# Reading a nanobody interface, swap by swap

The starting design is a 114-residue nanobody that sits against its target, the RQC P-site tRNA stabilizing factor, mainly through its CDR2 and CDR3 loops.

Target sequence: MRLDKFMKVARLSKRRTVAKEALEAGRVLRAGHTLKPGYQVKSGDELEIHYARRIVTVRVLAVPERPGVRTDPATLYEVIAERAEDDLPPL

Starting design: QVQLQESGGGLVQAGGSLRLSCAASGSTSGILSMGWYRQAPGKQREFVAISEGGITDYAGSVKGRFTISRDNAKNTVYLQMNSLEPEDTAVYYCNVQKLPPEYWGQGTQVTVSA

Predicted structure:
């Protein structure tokens, strides 16, 4: 599954267009490297997400084959770290 | 738990302006996005505007007329609505998202008369 779609399905972003723009701005990293909207997400991936004023690191627990109303978004990842980032510029 | 207080709705003539506010209180640490949705009678709730991570997005029907802004110190989101049209008549809902859960306001009525 594309990372921009995964972020919307997991409710890490409210809208796919917002997720795509954040990815294009280099706000999502894996192992210190920025990811693109088309990155294929895998279980076990640790994603560092730079929101405005917050940095959240999640571990991907599952990648759904077919997203739907039966999938609880909170079952797709776990939060492993959070910190405040007051200097993060707006896009 | 997050509590949402919406304000600023009302009756306005076409071409007029309104400014909606939504203040979040309670467990507000970890709020990631704040935004607005609307529902006209007999229609599904539709997206209006969102502010997430310093990124803003708008429904095509409101782009250029509506402006979302956010005061993070007050945990408050605003929707400036200009050049209002009768088609903008709806209940406007504040939406706030953490990781998770999601919270919705009770809604505020906006009525635009010809």

All structures and binding outcomes here come from computation, not from measurement. Residues are numbered sequentially along each chain, rather than by an antibody scheme.

In the binder's CDR2, I55 rests on a target helix bearing V18, E21 and A22, while E52 and D57 make polar contacts with the target stretch from S13 to T17. CDR3 meets the target's R11, L12 and K14, part of a positively charged loop. From CDR1, L32 touches target Y51.

Each round makes one swap in the parent sequence, meaning the best design so far.

## Round 1: I55M

Q: Binder I55, in CDR2, touches target V18, E21, A22 and L91. Does I55M damage binding?

A: It does; predicted binding suffers badly, and the parent sequence stays. The variant has no reliable modelled position on the target. Methionine is also hydrophobic, but its longer, unbranched chain may fit the helix less well.

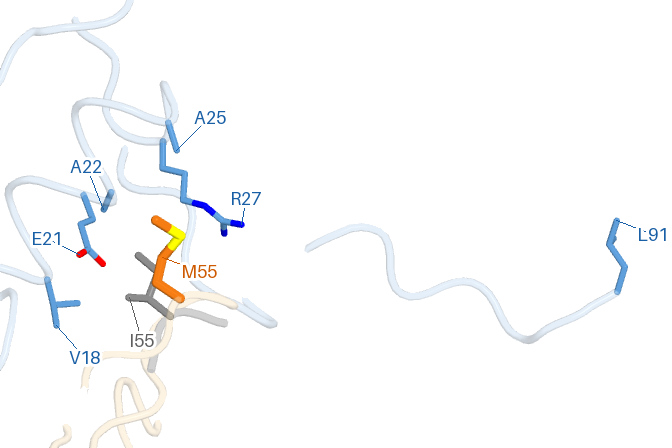
I55M, with the old side chain in gray, the new one in orange, and target V18, E21, A22, A25, R27 and L91 in blue. Dashes in these pictures mark polar contacts in a single prediction; some don't hold up in repeat predictions, and the text doesn't count them.

## Round 2: I55L

Q: I55L moves the branch point of the same helix-facing side chain. Does this favour or disfavour binding?

A: It disfavours predicted binding, so I55 stays. Leucine still meets target V18, E21 and A22 but misses L91, and binder Q97 loses its hydrogen bond to the backbone of target R11. Since the two side chains are the same size, shape seems to matter here.

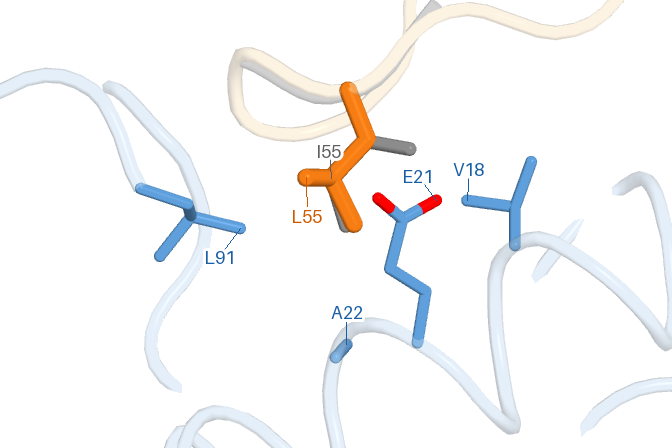
I55L beside target V18, E21, A22 and L91.

## Round 3: E102D

Q: Binder E102, in CDR3, forms salt bridges with target R11 and K14. What is the expected outcome of shortening it with E102D?

A: Probably unchanged binding, and the parent sequence stands. Aspartate keeps the bridge to K14 but not to R11, while binder I55 gains contact with target R27. An acid that reaches K14 may be sufficient.

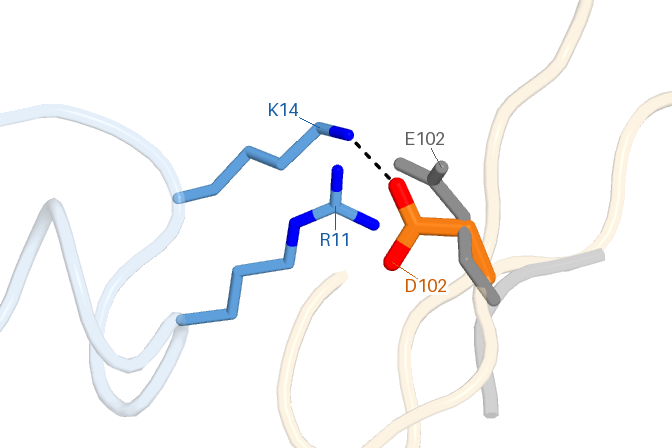
E102D with target R11 and K14.

## Round 4: E52D

Q: Binder E52, in CDR2, hydrogen-bonds to target S13 and the backbone of K14, and lies against S13 and V18. Does E52D leave binding better or worse?

A: Far worse, by prediction, so E52 stays. No dependable binding geometry emerges. The charge is unchanged, which suggests that glutamate's extra length is needed to reach its partners in the loop.

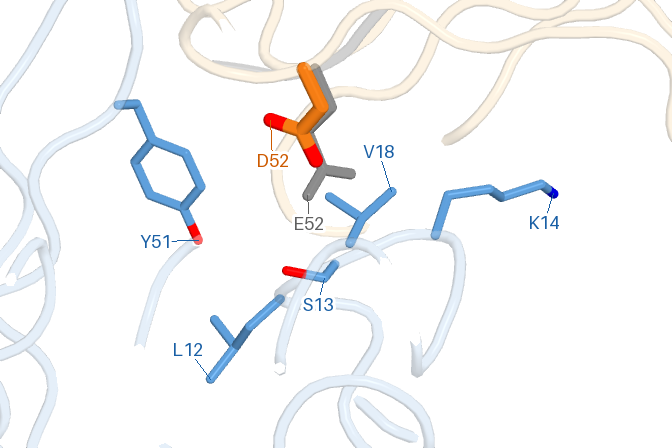
E52D among target L12, S13, K14, V18 and Y51.

## Round 5: I55G

Q: I55G removes the binder side chain that meets target V18, E21, A22 and L91. Does it sacrifice binding strength?

A: Yes, much of the predicted strength goes, and the swap is dropped. The variant's placement is uncertain. Glycine presumably leaves the helix surface uncovered, and it may also loosen CDR2.

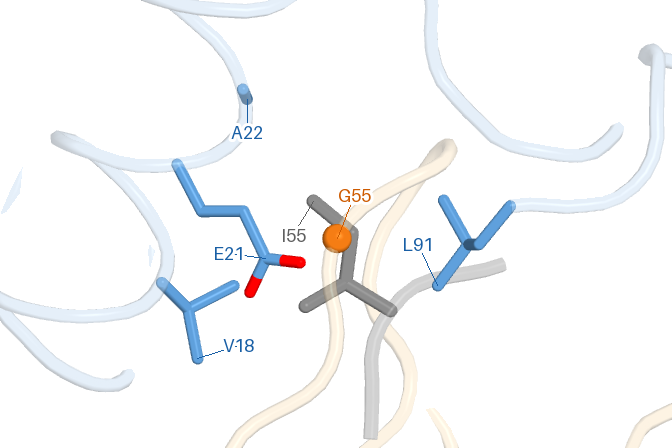
I55G facing target V18, E21, A22 and L91.

## Round 6: G53S

Q: Binder G53, in CDR2, hydrogen-bonds through its backbone to target R27. Does adding a small polar side chain with G53S damage binding?

A: It doesn't; computed binding is stable, and the parent sequence is retained. Serine keeps the R27 bond, touches target Y51 and A52, and hydrogen-bonds to the backbone of A52. There appears to be room for a side chain, though these added contacts bring no clear benefit.

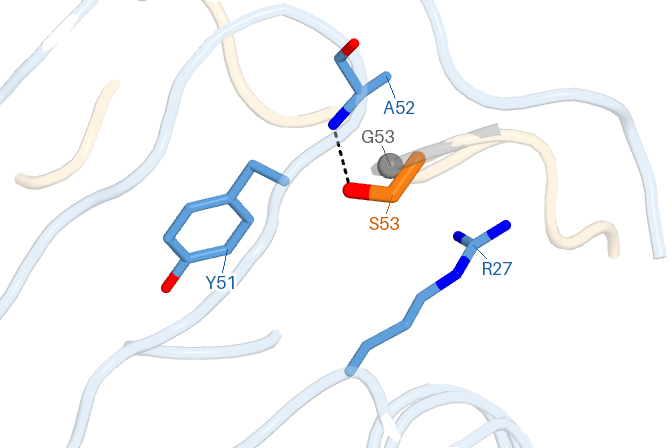
G53S near target R27, Y51 and A52.

## Round 7: E102Q

Q: E102Q puts a neutral amide in place of the binder acid that pairs with target R11 and K14. Does it favour or disfavour binding?

A: It strongly disfavours predicted binding, and E102 stays. The modelled complex is too uncertain for its contacts to be read. Glutamine keeps the length and aspartate keeps the charge, and only aspartate is tolerated, so charge is probably what counts.

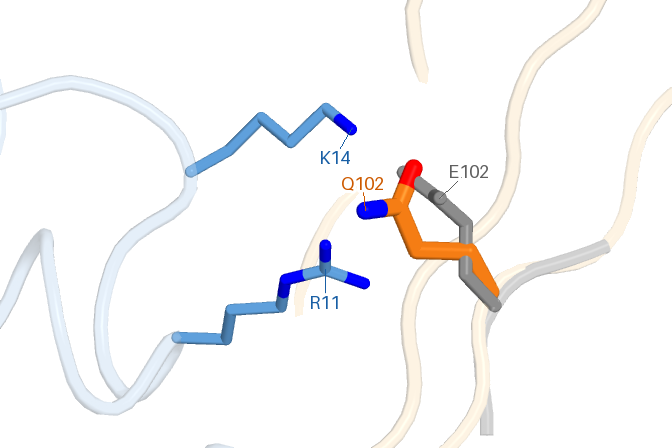
E102Q, laid onto the parent's pose, with target R11 and K14.

## Round 8: L99N

Q: Binder L99, in CDR3, leans on target L12 and V56. What is the expected outcome of L99N?

A: Probably diminished binding, so L99 remains. The variant cannot be placed with confidence. A polar amide is likely a poor substitute for leucine beside these hydrophobic residues.

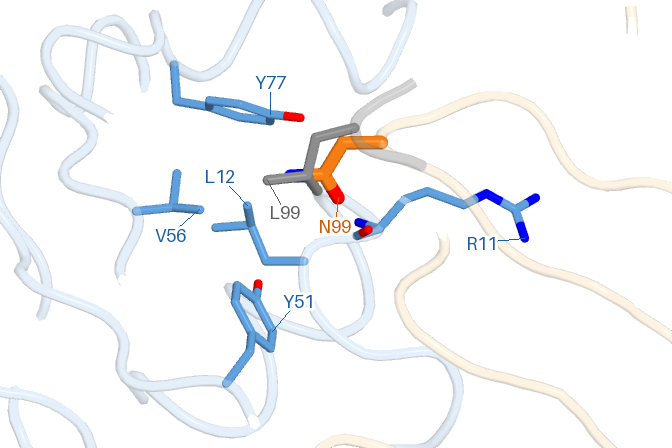
L99N among target R11, L12, Y51, V56 and Y77.

## Round 9: E52R

Q: E52R puts a long, positive side chain where the binder's glutamate bonds to target S13 and the K14 backbone. Is binding better or worse than with the parent sequence?

A: It is predicted to be much worse, and the swap is discarded. No trustworthy arrangement is found. Arginine's side chain cannot accept hydrogen bonds as glutamate's does, and nearby target K14 and R15 may repel it.

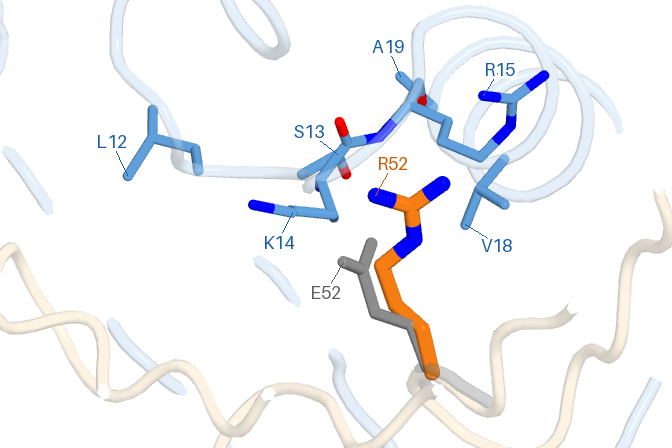
E52R, laid onto the parent's pose, with target L12, S13, K14, R15, V18 and A19.

## Round 10: I50D

Q: Binder I50, in CDR2, lies against target K14. Does I50D sacrifice binding strength?

A: Yes, modelled strength falls sharply, so I50 stays. How the variant would sit is unresolved. Although lysine ends in a positive charge, most of its side chain is hydrocarbon. Isoleucine may suit that part, whereas aspartate could be buried without reaching the charge.

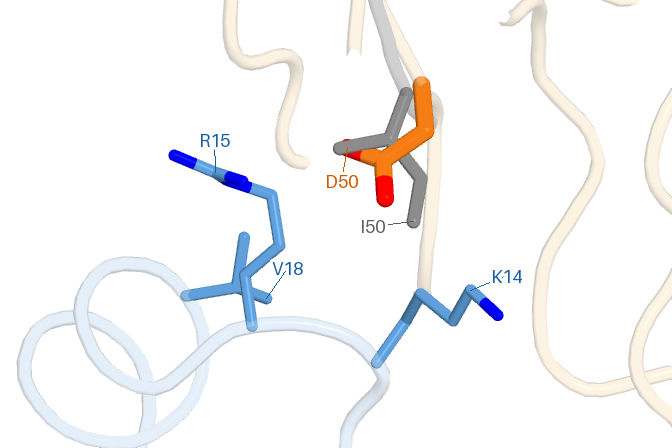
I50D, laid onto the parent's pose, with target K14, R15 and V18.

## Round 11: Q97D

Q: Binder Q97, in CDR3, hydrogen-bonds to the backbone of target R11. Does Q97D damage binding?

A: It doesn't; predicted binding improves, and Q97D joins the parent sequence. Aspartate rests against target K14 and forms a salt bridge with it. That lysine also gains a hydrogen bond with binder N95 and contact with binder L99, while binder L32 reaches target R54.

In exchange, binder Y37 leaves target K14, L99 leaves target L12, and E102 loses its bridge to target R11. Better pairing around K14 plausibly outweighs these losses.

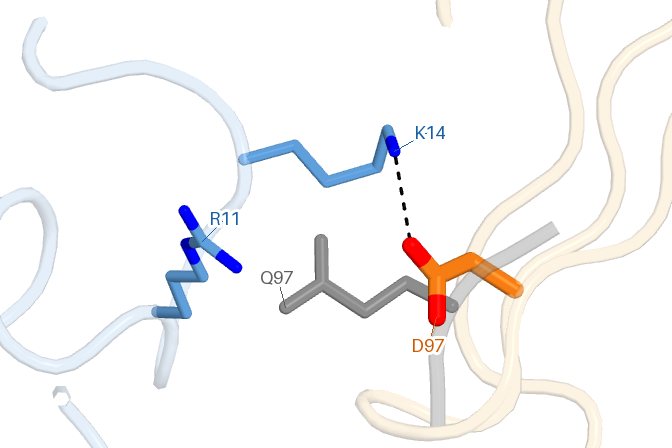
Q97D with target R11 and K14.

## Round 12: D97T

Q: Binder D97 now pairs with target K14. Does D97T favour or disfavour binding?

A: It heavily disfavours computed binding, so D97 stays. Threonine only grazes K14, and binder L99 shifts from that lysine back to target L12 and V56. With both glutamine and threonine trailing aspartate, the salt bridge is the likely advantage.

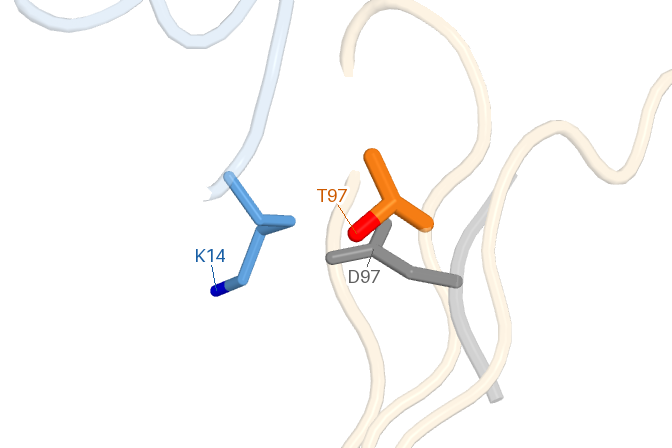
D97T beside target K14.

## Round 13: L32V

Q: Binder L32, in CDR1, touches target Y51 and R54. What is the expected outcome of L32V?

A: Probably improved binding, and the parent sequence now carries L32V/Q97D. Valine keeps the Y51 contact but not the one with R54, which instead gains a hydrogen bond with the backbone of binder G30. The smaller side chain may let CDR1 settle closer to the target.

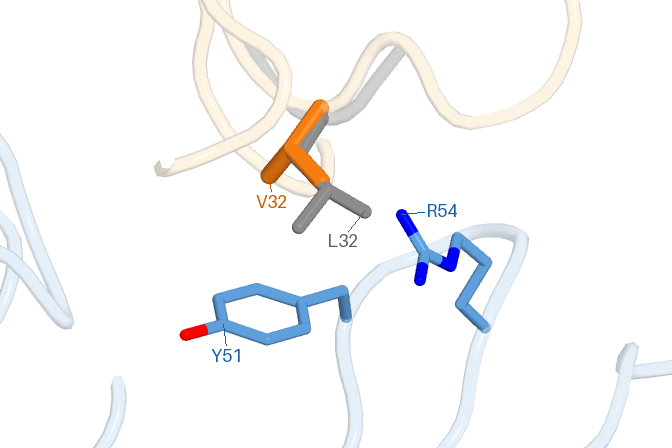
L32V with target Y51 and R54.

## Round 14: E102W

Q: In the current parent sequence, binder E102 forms a salt bridge with target K14. Does E102W leave binding better or worse?

A: Far worse in the prediction, so E102 is kept. Tryptophan lies against target R11 and K14 but cannot pair with their charges. Elsewhere, binder E52 and N72 gain contact with target Y51 and R53 respectively, binder D57 trades simple contact with target T17 for a hydrogen bond, and binder L99 leaves K14. As with glutamine, the missing charge is the probable cause.

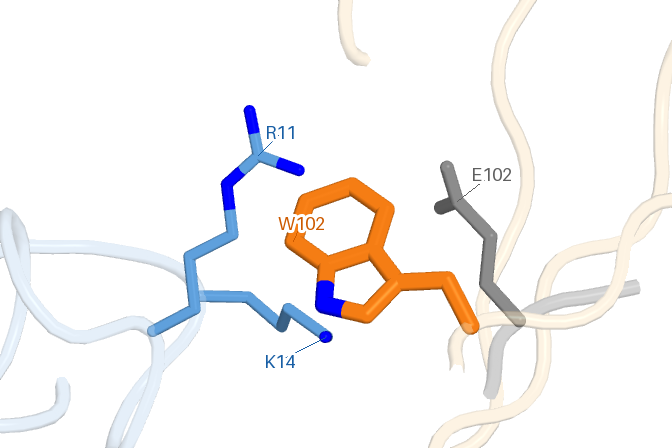
E102W beside target R11 and K14.

## Round 15: I55R

Q: Binder I55 now contacts target V18, E21, A22 and R27. Does I55R sacrifice binding strength?

A: Yes, the predicted loss is large, and I55 stays. Arginine touches E21 and A22 but gives up V18 and brings its positive charge close to R27. Binder G53 also loses its backbone bond to R27. Repulsion probably compounds the loss of isoleucine's fit.

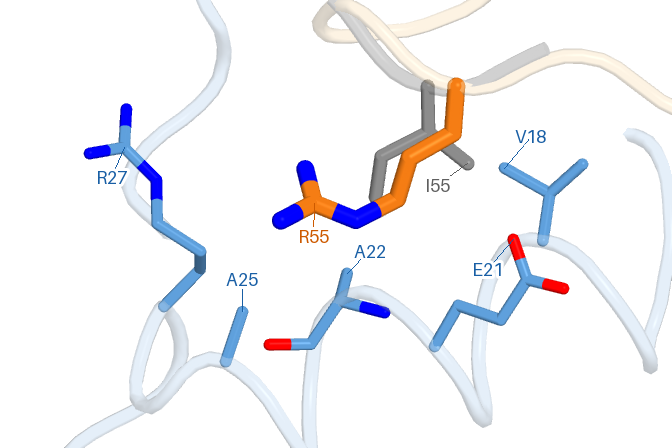
I55R facing target V18, E21, A22, A25 and R27.

## Round 16: G53F

Q: Binder G53 offers only its backbone hydrogen bond to target R27. Does adding an aromatic ring with G53F damage binding?

A: It doesn't; modelled binding improves, and the parent sequence becomes L32V/G53F/Q97D. Phenylalanine keeps the backbone bond and nestles among target M7, A22, R27, I49, H50 and Y51. The ring seems to fill a largely hydrophobic pocket that serine is too small and polar to exploit.

Elsewhere, binder E52 gains a hydrogen bond to the backbone of target R15, binder D57 now hydrogen-bonds to target T17, and binder N72 meets target R53. Binder L99 loses touch with target K14.

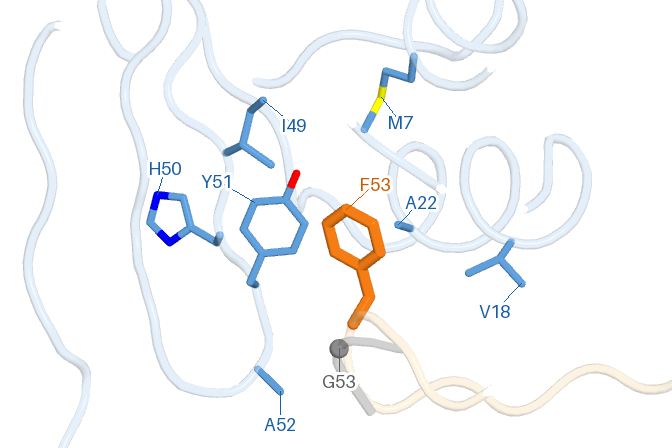
G53F among target M7, V18, A22, I49, H50, Y51 and A52.

## Round 17: L99D

Q: Binder L99 now rests on target L12 and Y51. Does L99D favour or disfavour binding?

A: It greatly disfavours predicted binding, so L99 stays. Aspartate leaves both partners and touches target R11 without forming a salt bridge, and binder E52 loses its bond to the target R15 backbone. Together with L99N, this suggests that the position needs a hydrophobic side chain despite the positive charges nearby.

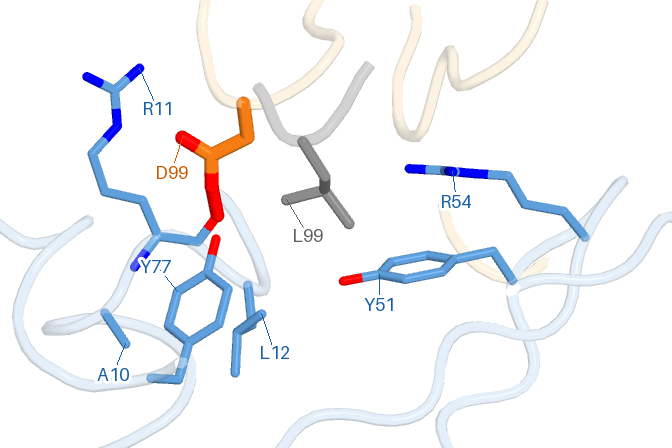
L99D among target A10, R11, L12, Y51, R54 and Y77.

## The final design

The best design overall carries L32V/G53F/Q97D. It is predicted to bind far better than the starting design, and its interface is modelled with confidence. In this complex, target R54 touches binder V32 and hydrogen-bonds to the backbones of binder G30 and K98, while binder E102 bridges both target R11 and K14.

Final sequence: QVQLQESGGGLVQAGGSLRLSCAASGSTSGIVSMGWYRQAPGKQREFVAISEFGITDYAGSVKGRFTISRDNAKNTVYLQMNSLEPEDTAVYYCNVDKLPPEYWGQGTQVTVSA

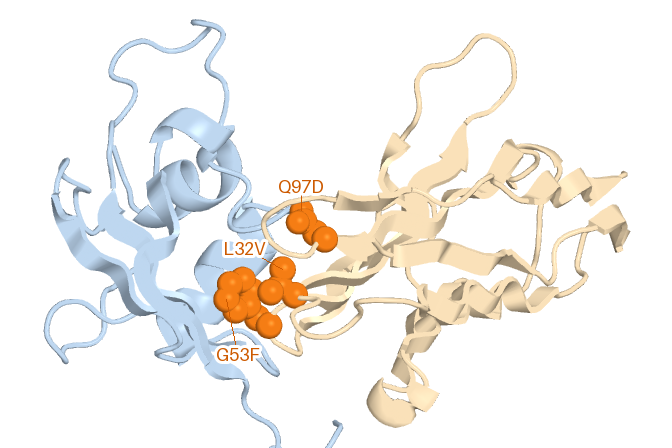
The whole final complex, with the target in pale blue, the binder in pale orange, and the side chains of L32V/G53F/Q97D as orange spheres.

## What this target wants from a binder

The predictions favour well-placed acids along the target's basic loop. Target K14 is the hub, paired with binder D97 and with an acid at position 102, where glutamate and aspartate perform similarly. Binder position 52 appears to need glutamate's reach to bond with target S13 and the neighbouring backbone. Binder D57 pairs with target R15, though no swap tests its importance.

They also favour hydrophobic side chains of particular shapes on the binder: phenylalanine at 53 for the pocket by target M7 and I49, isoleucine at 55 against the helix, and compact valine at 32 beside target Y51. Binder I50 and L99 supply nonpolar contact with target K14 and L12 respectively.

The changes to avoid, by these predictions, are neutralizing binder position 97 or 102, shortening E52 or reversing its charge, replacing I55 even with a close relative, and making I50 or L99 polar. A positive patch does not welcome acids everywhere: they appear to help where they can reach a partner without displacing a useful hydrophobic contact.